Side-chain swaps in a minibinder against a putative pyridoxamine 5'-phosphate oxidase domain

The target is a Gammaproteobacteria bacterium protein containing a putative pyridoxamine 5'-phosphate oxidase domain.

Target sequence, possibly one domain of the protein: MINISQELRQRLDSALNDGKTLTAAYVDSRGKPHISFYGSTHVHEPDKLGIWVRNPESDLINTIPDRPNIAFIYGDIGSRFYATFEGTARIETQHEIRQRIYDEMHPVERQFDPEMKGIAVVIDLETLTVQSGRDKQVSTI

Starting 66-residue minibinder: DYDGLNEEQLETEIYYFINEMMRILKEKPGDPEVQRDFEALMDAISKSKSEADFIRLLRDFVEKHQ

Predicted complex (target, then binder):
Amino acid sequence: MINISQELRQRLDSALNDGKTLTAAYVDSRGKPHISFYGSTHVHEPDKLGIWVRNPESDLINTIPDRPNIAFIYGDIGSRFYATFEGTARIETQHEIRQRIYDEMHPVERQFDPEMKGIAVVIDLETLTVQSGRDKQVSTI
Amino acid sequence: DYDGLNEEQLETEIYYFINEMMRILKEKPGDPEVQRDFEALMDAISKSKSEADFIRLLRDFVEKHQ
């Protein structure tokens, strides 16, 4: 069972402020790997991440319908804490869910898209790995 | 120049300067000039038309206050 702990949620909520912006990785329809920062990444539900993608024509948005697998990493070298989040992405078009994700993300991210032109994406987590020093825990569906 | 960067390069530059901006805000809490410039920066970013312009606005703030 996947359940993002309160400590991990606090780390993600602070990540942008701490200079520890999460990185995503995915593979597009041509088999090309992509790695990019997503500063809007946050905990949407205890088993889901949310992101707001400002460019609706981005490679990620174009990829999700056919290849929704995605991974995120959070790293804090100073405390030797790492977490990886693996799952499947889905685009949310319902206004209520879009508004919720827009309101949940870091306030600086909202300033970059004041007209809500971006795309809400939810990641349904399938694997969560948390490493703290030498202690490693893996959670799955 | 930022106008020639691809998506991943633009996101890298954006978050570099966001992190520097956040560091400045933490190092100078209550500085009235920093606070005024931050508020003006957020307003200007909300009106900008490209991510390259976002980066320039962030960079100018960081360079002034670093």
């Amino acid at each position: 069972m996947i359940n993002i702990s309160q400590e991990l949620r606090q780390r993600l909520d602070s990540a942008l402020n701490d200079g520890k912006t999460l990185t995503a990785a995915y593979v597009d329809s041509r088999g090309k790997p992509h790695i990019s920062f997503y500063g809007s990444t946050h905990v949407h539900e205890p088993d889901k991440l949310g992101i707001w993608v400002r460019n609706p024509e981005s490679d990620l948005i174009n990829t999700i319908p056919d290849r929704p697998n995605i991974a995120f990493i959070y790293g804090d070298i100073g405390s030797r804490f790492y977490a990886t989040f693996e799952g499947t992405a889905r685009i949310e078009t319902q206004h209520e869910i879009r508004q919720r994700i827009y309101d949940e993300m870091h306030p600086v991210e909202r300033q970059f898209d004041p007209e809500m032109k971006g795309i809400a994406v939810v990641i349904d987590l399938e694997t969560l790995t948390v490493q703290s020093g030498r202690d490693k825990q893996v959670s799955t569906i | 120049d930022y106008d020639g960067l691809n998506e991943e390069q633009l996101e890298t530059e954006i978050y570099y300067f966001i992190n520097e901006m956040m560091r400045i805000l933490k190092e100078k809490p209550g500085d009235p000039e920093v606070q005024r410039d931050f508020e003006a920066l957020m307003d200007a970013i909300s009106k900008s038309k490209s991510e390259a312009d976002f980066i320039r606005l962030l960079r100018d703030f960081v360079e002034k206050h670093q």

The target's site includes L16 to T21, H34 to S40, R54 to D59 and H106 to P114, a mixture of hydrophobic, polar and charged surface. All structures here are computed, so every effect on binding is a prediction, not a measurement. Each round makes one or more swaps in the best binder so far, called the parent sequence.

1. Binder M22 rests against target N17 and V108, while binder K26 hydrogen-bonds to N17's backbone and forms a salt bridge with target D18. Would the M22->Y + K26->Y variant bind better or worse than the parent sequence? Result: Far worse, by prediction. The variant cannot be placed reliably on the target. Losing lysine's charge or fitting in bulky tyrosines could be responsible, but the swaps cannot be separated.

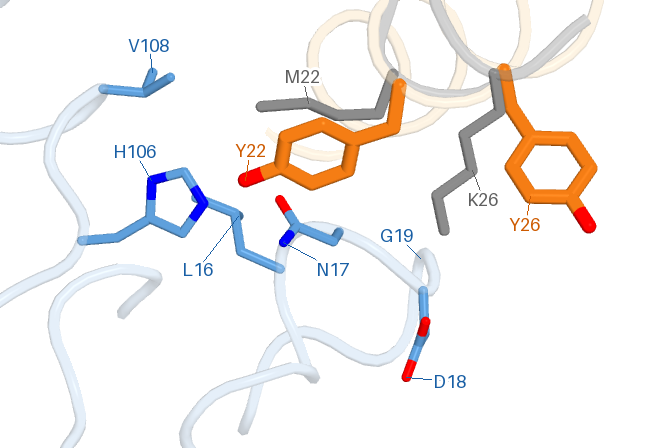
M22->Y + K26->Y on the parent's pose near target N17, D18 and V108, with old side chains gray, new ones orange and target residues blue. The close-ups each come from a single predicted structure, whose polar contacts are dashed; the discussion ignores those that don't recur across predictions.

2. Binder M42, in helix 2, touches target Q111. Does M42->H favor or disfavor binding? Result: It is predicted to disfavor binding. The docked arrangement is uncertain; a rigid, polar ring may fit less well than flexible methionine.

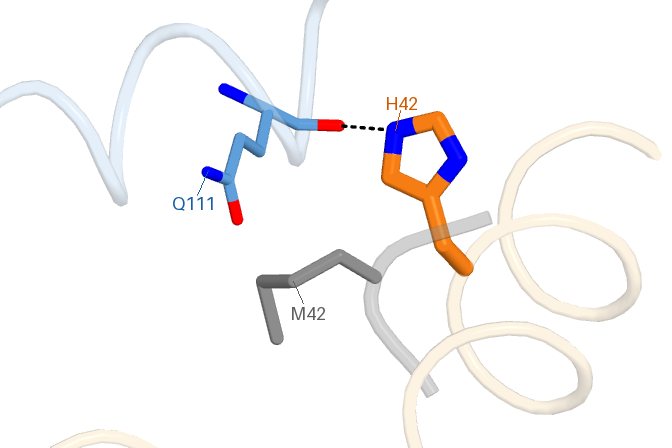
M42->H beside target Q111.

3. Binder Y15, in helix 1, nestles among target L16, T21, F37, G39 and E109, hydrogen-bonding to E109 and the G39 backbone. Does Y15->N damage the interface? Result: Yes, predicted binding suffers greatly. No dependable complex emerges. Asparagine is probably too short to fill the ring's space or reach the hydroxyl's partners.

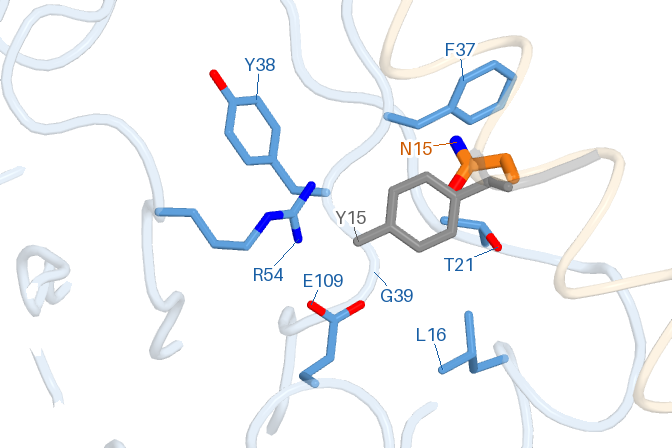
Y15->N on the parent's pose among target L16, F37, G39 and E109.

4. Binder I18 lies against target L16 and F112, and binder N19 against target G19. Is binding better after I18->Q + N19->V, or not? Result: No, it is predicted to be much worse. The new contacts are unresolved. Putting a polar amide between hydrophobic residues is a plausible cost, though valine may contribute.

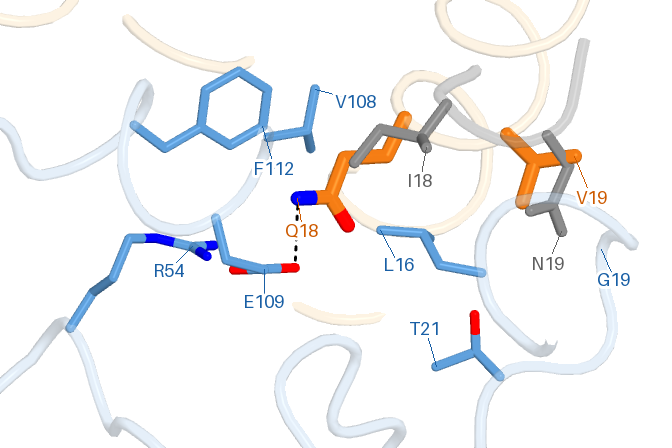
I18->Q + N19->V near target L16, G19 and F112.

5. Binder E8 hydrogen-bonds to target H34 and sits near the like-charged D59; binder E11 forms a salt bridge with target R54. Should E8->P + E11->T be considered a gain-of-binding variant? Result: No, modeled binding falls sharply. The binder's placement is uncertain. Proline may distort helix 1, and threonine cannot supply the salt bridge.

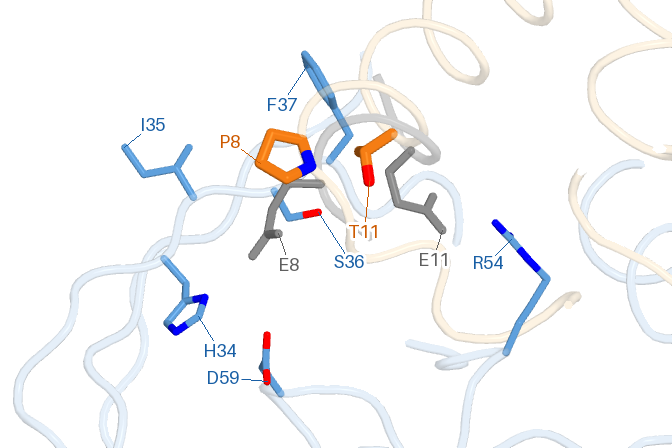
E8->P + E11->T on the parent's pose near target H34, R54 and D59.

6. Binder Q9 has no consistent target partner, whereas binder E11 pairs with target R54. Would Q9->E + E11->Y bind better or worse than the parent sequence? Result: Far worse, in the model. No trustworthy arrangement is found. This round and the previous one both remove E11, suggesting that its charge matters, although neither isolates it.

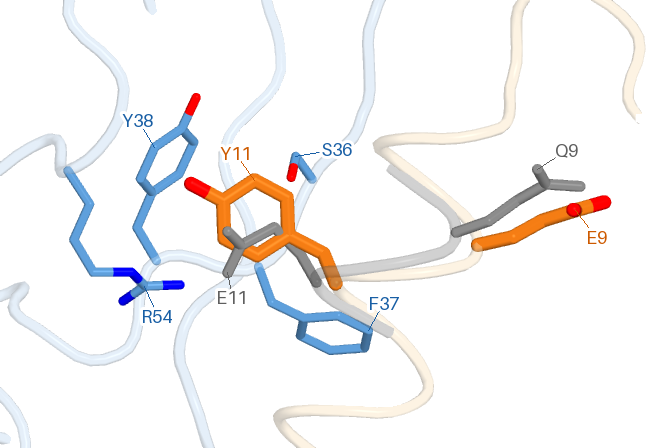
Q9->E + E11->Y on the parent's pose near target F37 and R54.

7. Binder N19 touches target G19, and binder P32, in helix 2, makes no lasting contact. Does N19->H + P32->A favor or disfavor binding? Result: It favors predicted binding, and both swaps enter the parent sequence. H19 still touches G19 and adds a hydrogen bond to target T21, while A32 has no regular partner. Elsewhere, binder M42 gains contact with target F112, but binder K26 loses its hydrogen bond and E51 its salt bridge. The bond to T21 may explain the gain, though alanine could also help by steadying its helix.

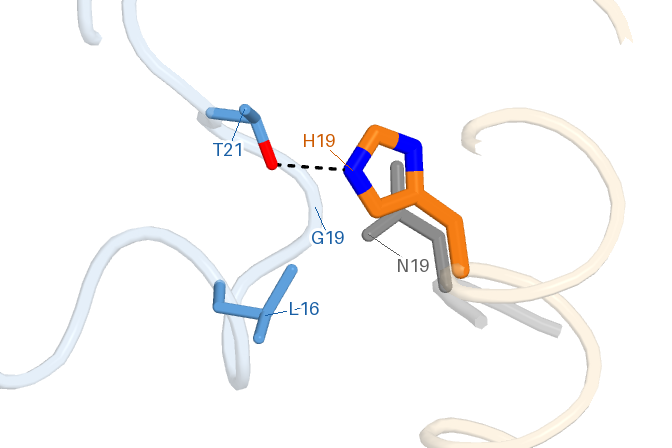
N19->H beside target L16, G19 and T21.

8. Binder M42 now meets target Q111 and F112, while binder E51 only grazes target R54. Does M42->S + E51->Q damage the interface? Result: Yes, binding is expected to suffer. S42 scarcely reaches methionine's partners, Q51 remains marginal, and binder I18 loses target L16. Despite some new contacts along helix 1, lost packing at position 42 seems the likelier cause, consistent with round 2.

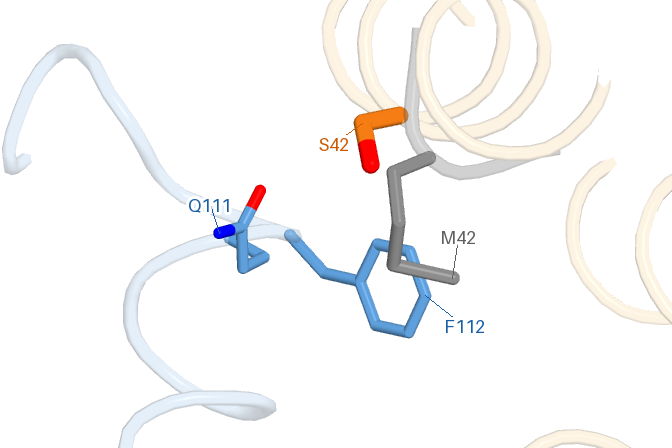
M42->S beside target Q111 and F112.

9. Binder E7 touches target S58 and D59, hydrogen-bonding to the D59 backbone despite their like charges. Is binding better after E7->H, or not? Result: No, it is predicted to be worse. H7 keeps S58 and hydrogen-bonds to target N55 instead, while binder I18 loses target L16. The original backbone bond may be worth more than relief from repulsion.

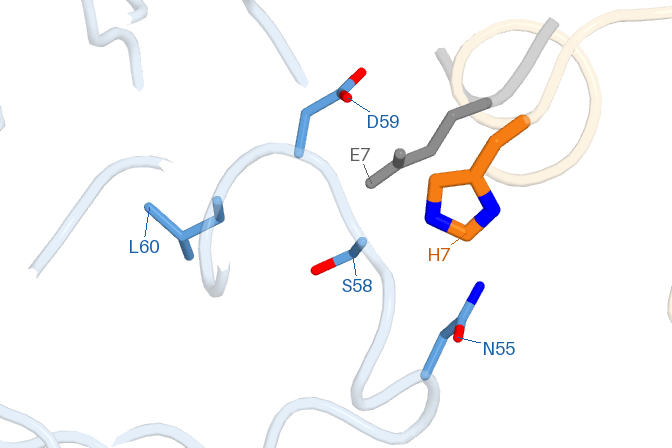
E7->H near target N55, S58 and D59.

10. Binder Y15 still lies against target L16, T21 and F37, with hydrogen bonds to G39 and E109. Should Y15->E be considered a gain-of-binding variant? Result: No, the predicted loss is large. The complex cannot be modeled with confidence. Glutamate lacks the ring, as asparagine does, and may also repel target E109.

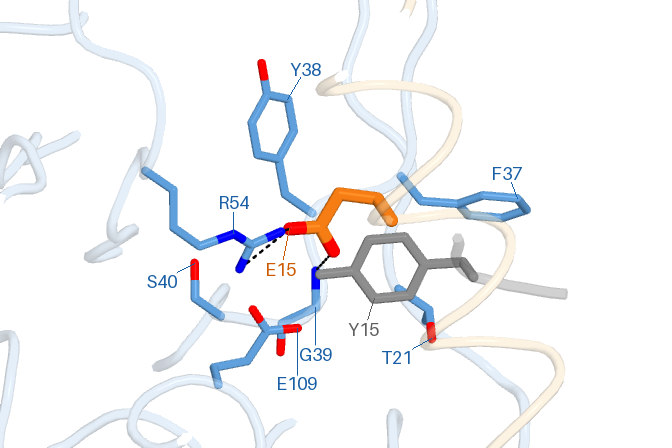
Y15->E among target T21, F37, G39 and E109.

11. Binder M22 contacts target N17 and V108. Would the M22->F variant bind better or worse than the parent sequence? Result: Far better, by prediction, and the swap is carried forward. F22 keeps those partners and adds target L16 and H106. Binder K26 regains its hydrogen bond and E51 its salt bridge. The nonpolar ring probably fills this patch more fully. Tyrosine's poor showing in round 1 could reflect its hydroxyl or the accompanying loss of K26.

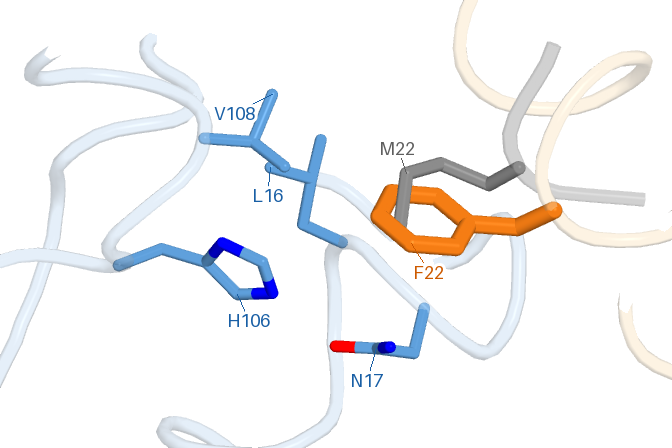
M22->F among target L16, N17, H106 and V108.

12. Binder F22 sits among target L16, N17, H106 and V108, and binder K26 bonds to target N17 and D18. Does F22->S + K26->R favor or disfavor binding? Result: It strongly disfavors modeled binding. The variant has no reliable placement. Since arginine preserves the charge, losing the ring is the likelier cause, but neither swap is tested alone.

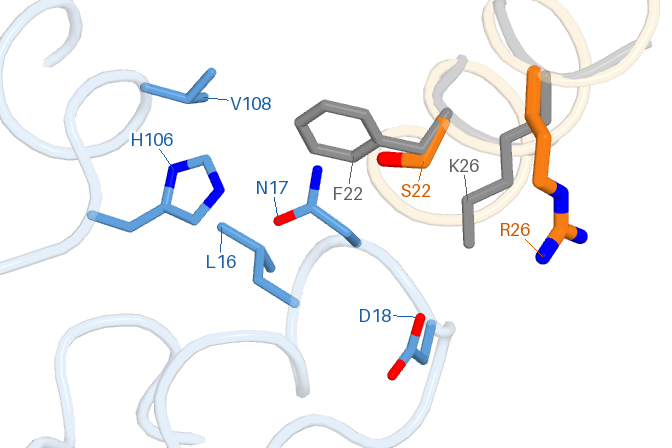
F22->S + K26->R on the parent's pose near target N17, D18, H106 and V108.

13. Binder F54, in helix 3, leans on target F112. Does F54->R damage the interface? Result: No, predicted binding benefits, and the swap joins the parent sequence. The arginine still touches F112 and hydrogen-bonds to its backbone, while binder S46 gains a backbone-to-backbone hydrogen bond with target Q111. These bonds apparently outweigh both the nearby positive charge of the target's own R54 and binder L58's lost contact with F112.

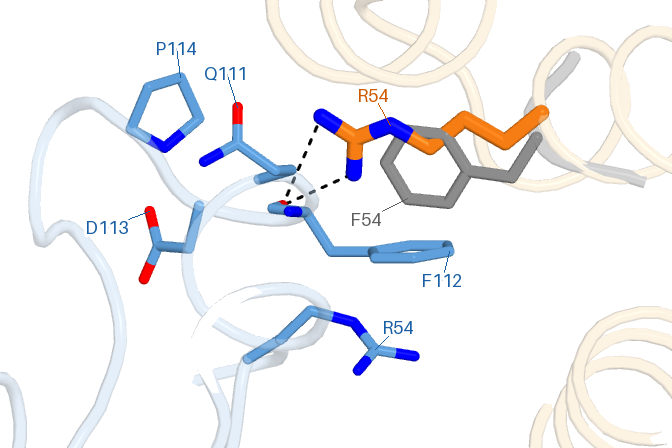
Binder F54->R near target R54, Q111 and F112.

14. Binder K49 lies in a loop with no persistent target contact. Is binding better after K49->R, or not? Result: Not better; it is predicted to be about the same, and the swap is not kept. Arginine likewise finds no lasting partner, which probably explains why little changes.

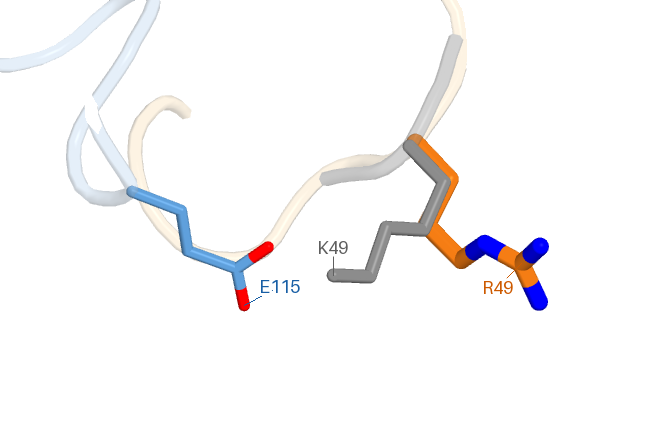
K49->R with target E115.

15. Binder I45, in helix 2, fits against target Q111 and F112. Should I45->F be considered a gain-of-binding variant? Result: No, computed binding drops steeply. F45 retains only F112, binder S46 loses its bond to Q111, and binder M42 loses contact with target V108. The larger ring may wedge helix 2 away from the target.

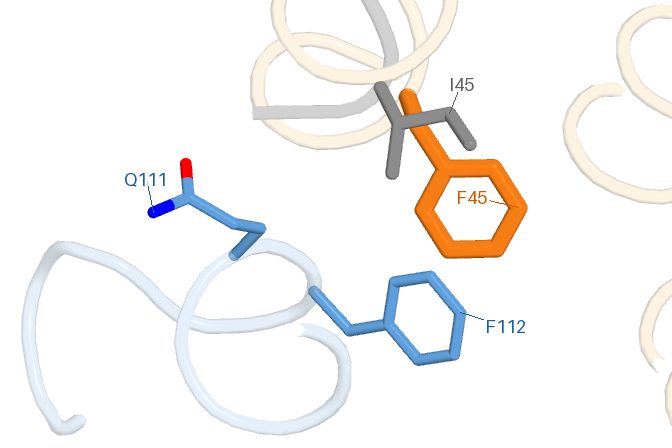
I45->F beside target Q111 and F112.

16. Binder S48 is a loop residue without a regular target partner. Would S48->A bind better or worse than the parent sequence? Result: Neither; predicted binding is about the same, and the parent sequence stands. Alanine does not engage the target either, so the hydroxyl appears dispensable.

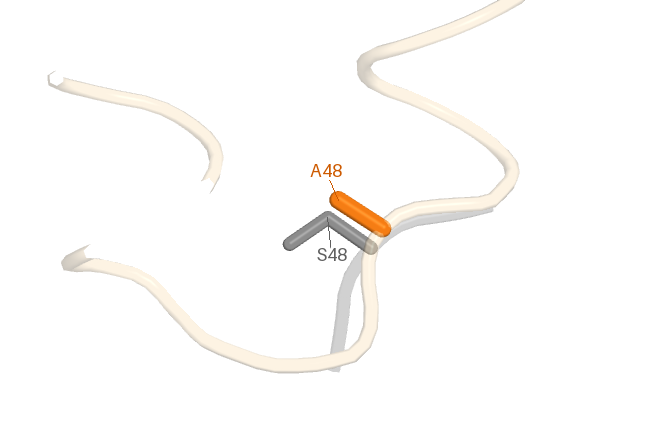
S48->A, with no target residue close enough to draw.

The best design comes from round 13 and carries N19->H + P32->A + M22->F + F54->R. It is predicted to bind far better than the starting design, with a confidently modeled interface.

Final sequence: DYDGLNEEQLETEIYYFIHEMFRILKEKPGDAEVQRDFEALMDAISKSKSEADRIRLLRDFVEKHQ

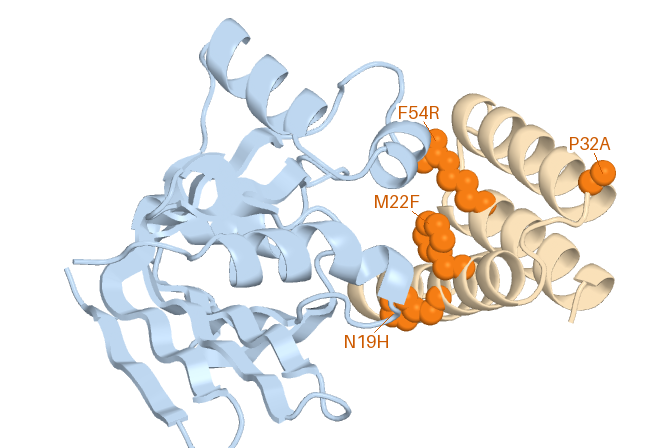
The final complex, with the target pale blue, the binder pale orange and side chains that differ from the start as orange spheres.

The predictions favor a binder anchored by helix 1. Tyrosine at 15 combines ring packing with hydrogen bonds to target G39 and E109, and phenylalanine at 22 covers the patch around target L16, H106 and V108. Paired swaps give less direct support for hydrophobic I18, hydrogen-bonding H19, and the charges of E11 and K26, which face target R54 and D18 respectively. At binder position 7, glutamate is preferred to histidine.

Around target Q111 and F112, the predictions favor flexible methionine at binder position 42, compact isoleucine at 45, and an arginine at 54 that reaches the target backbone. They argue against small or polar replacements for the packing residues, extra bulk at 45 and, tentatively, proline in helix 1. Conservative swaps at loop positions 48 and 49 offer no predicted gain.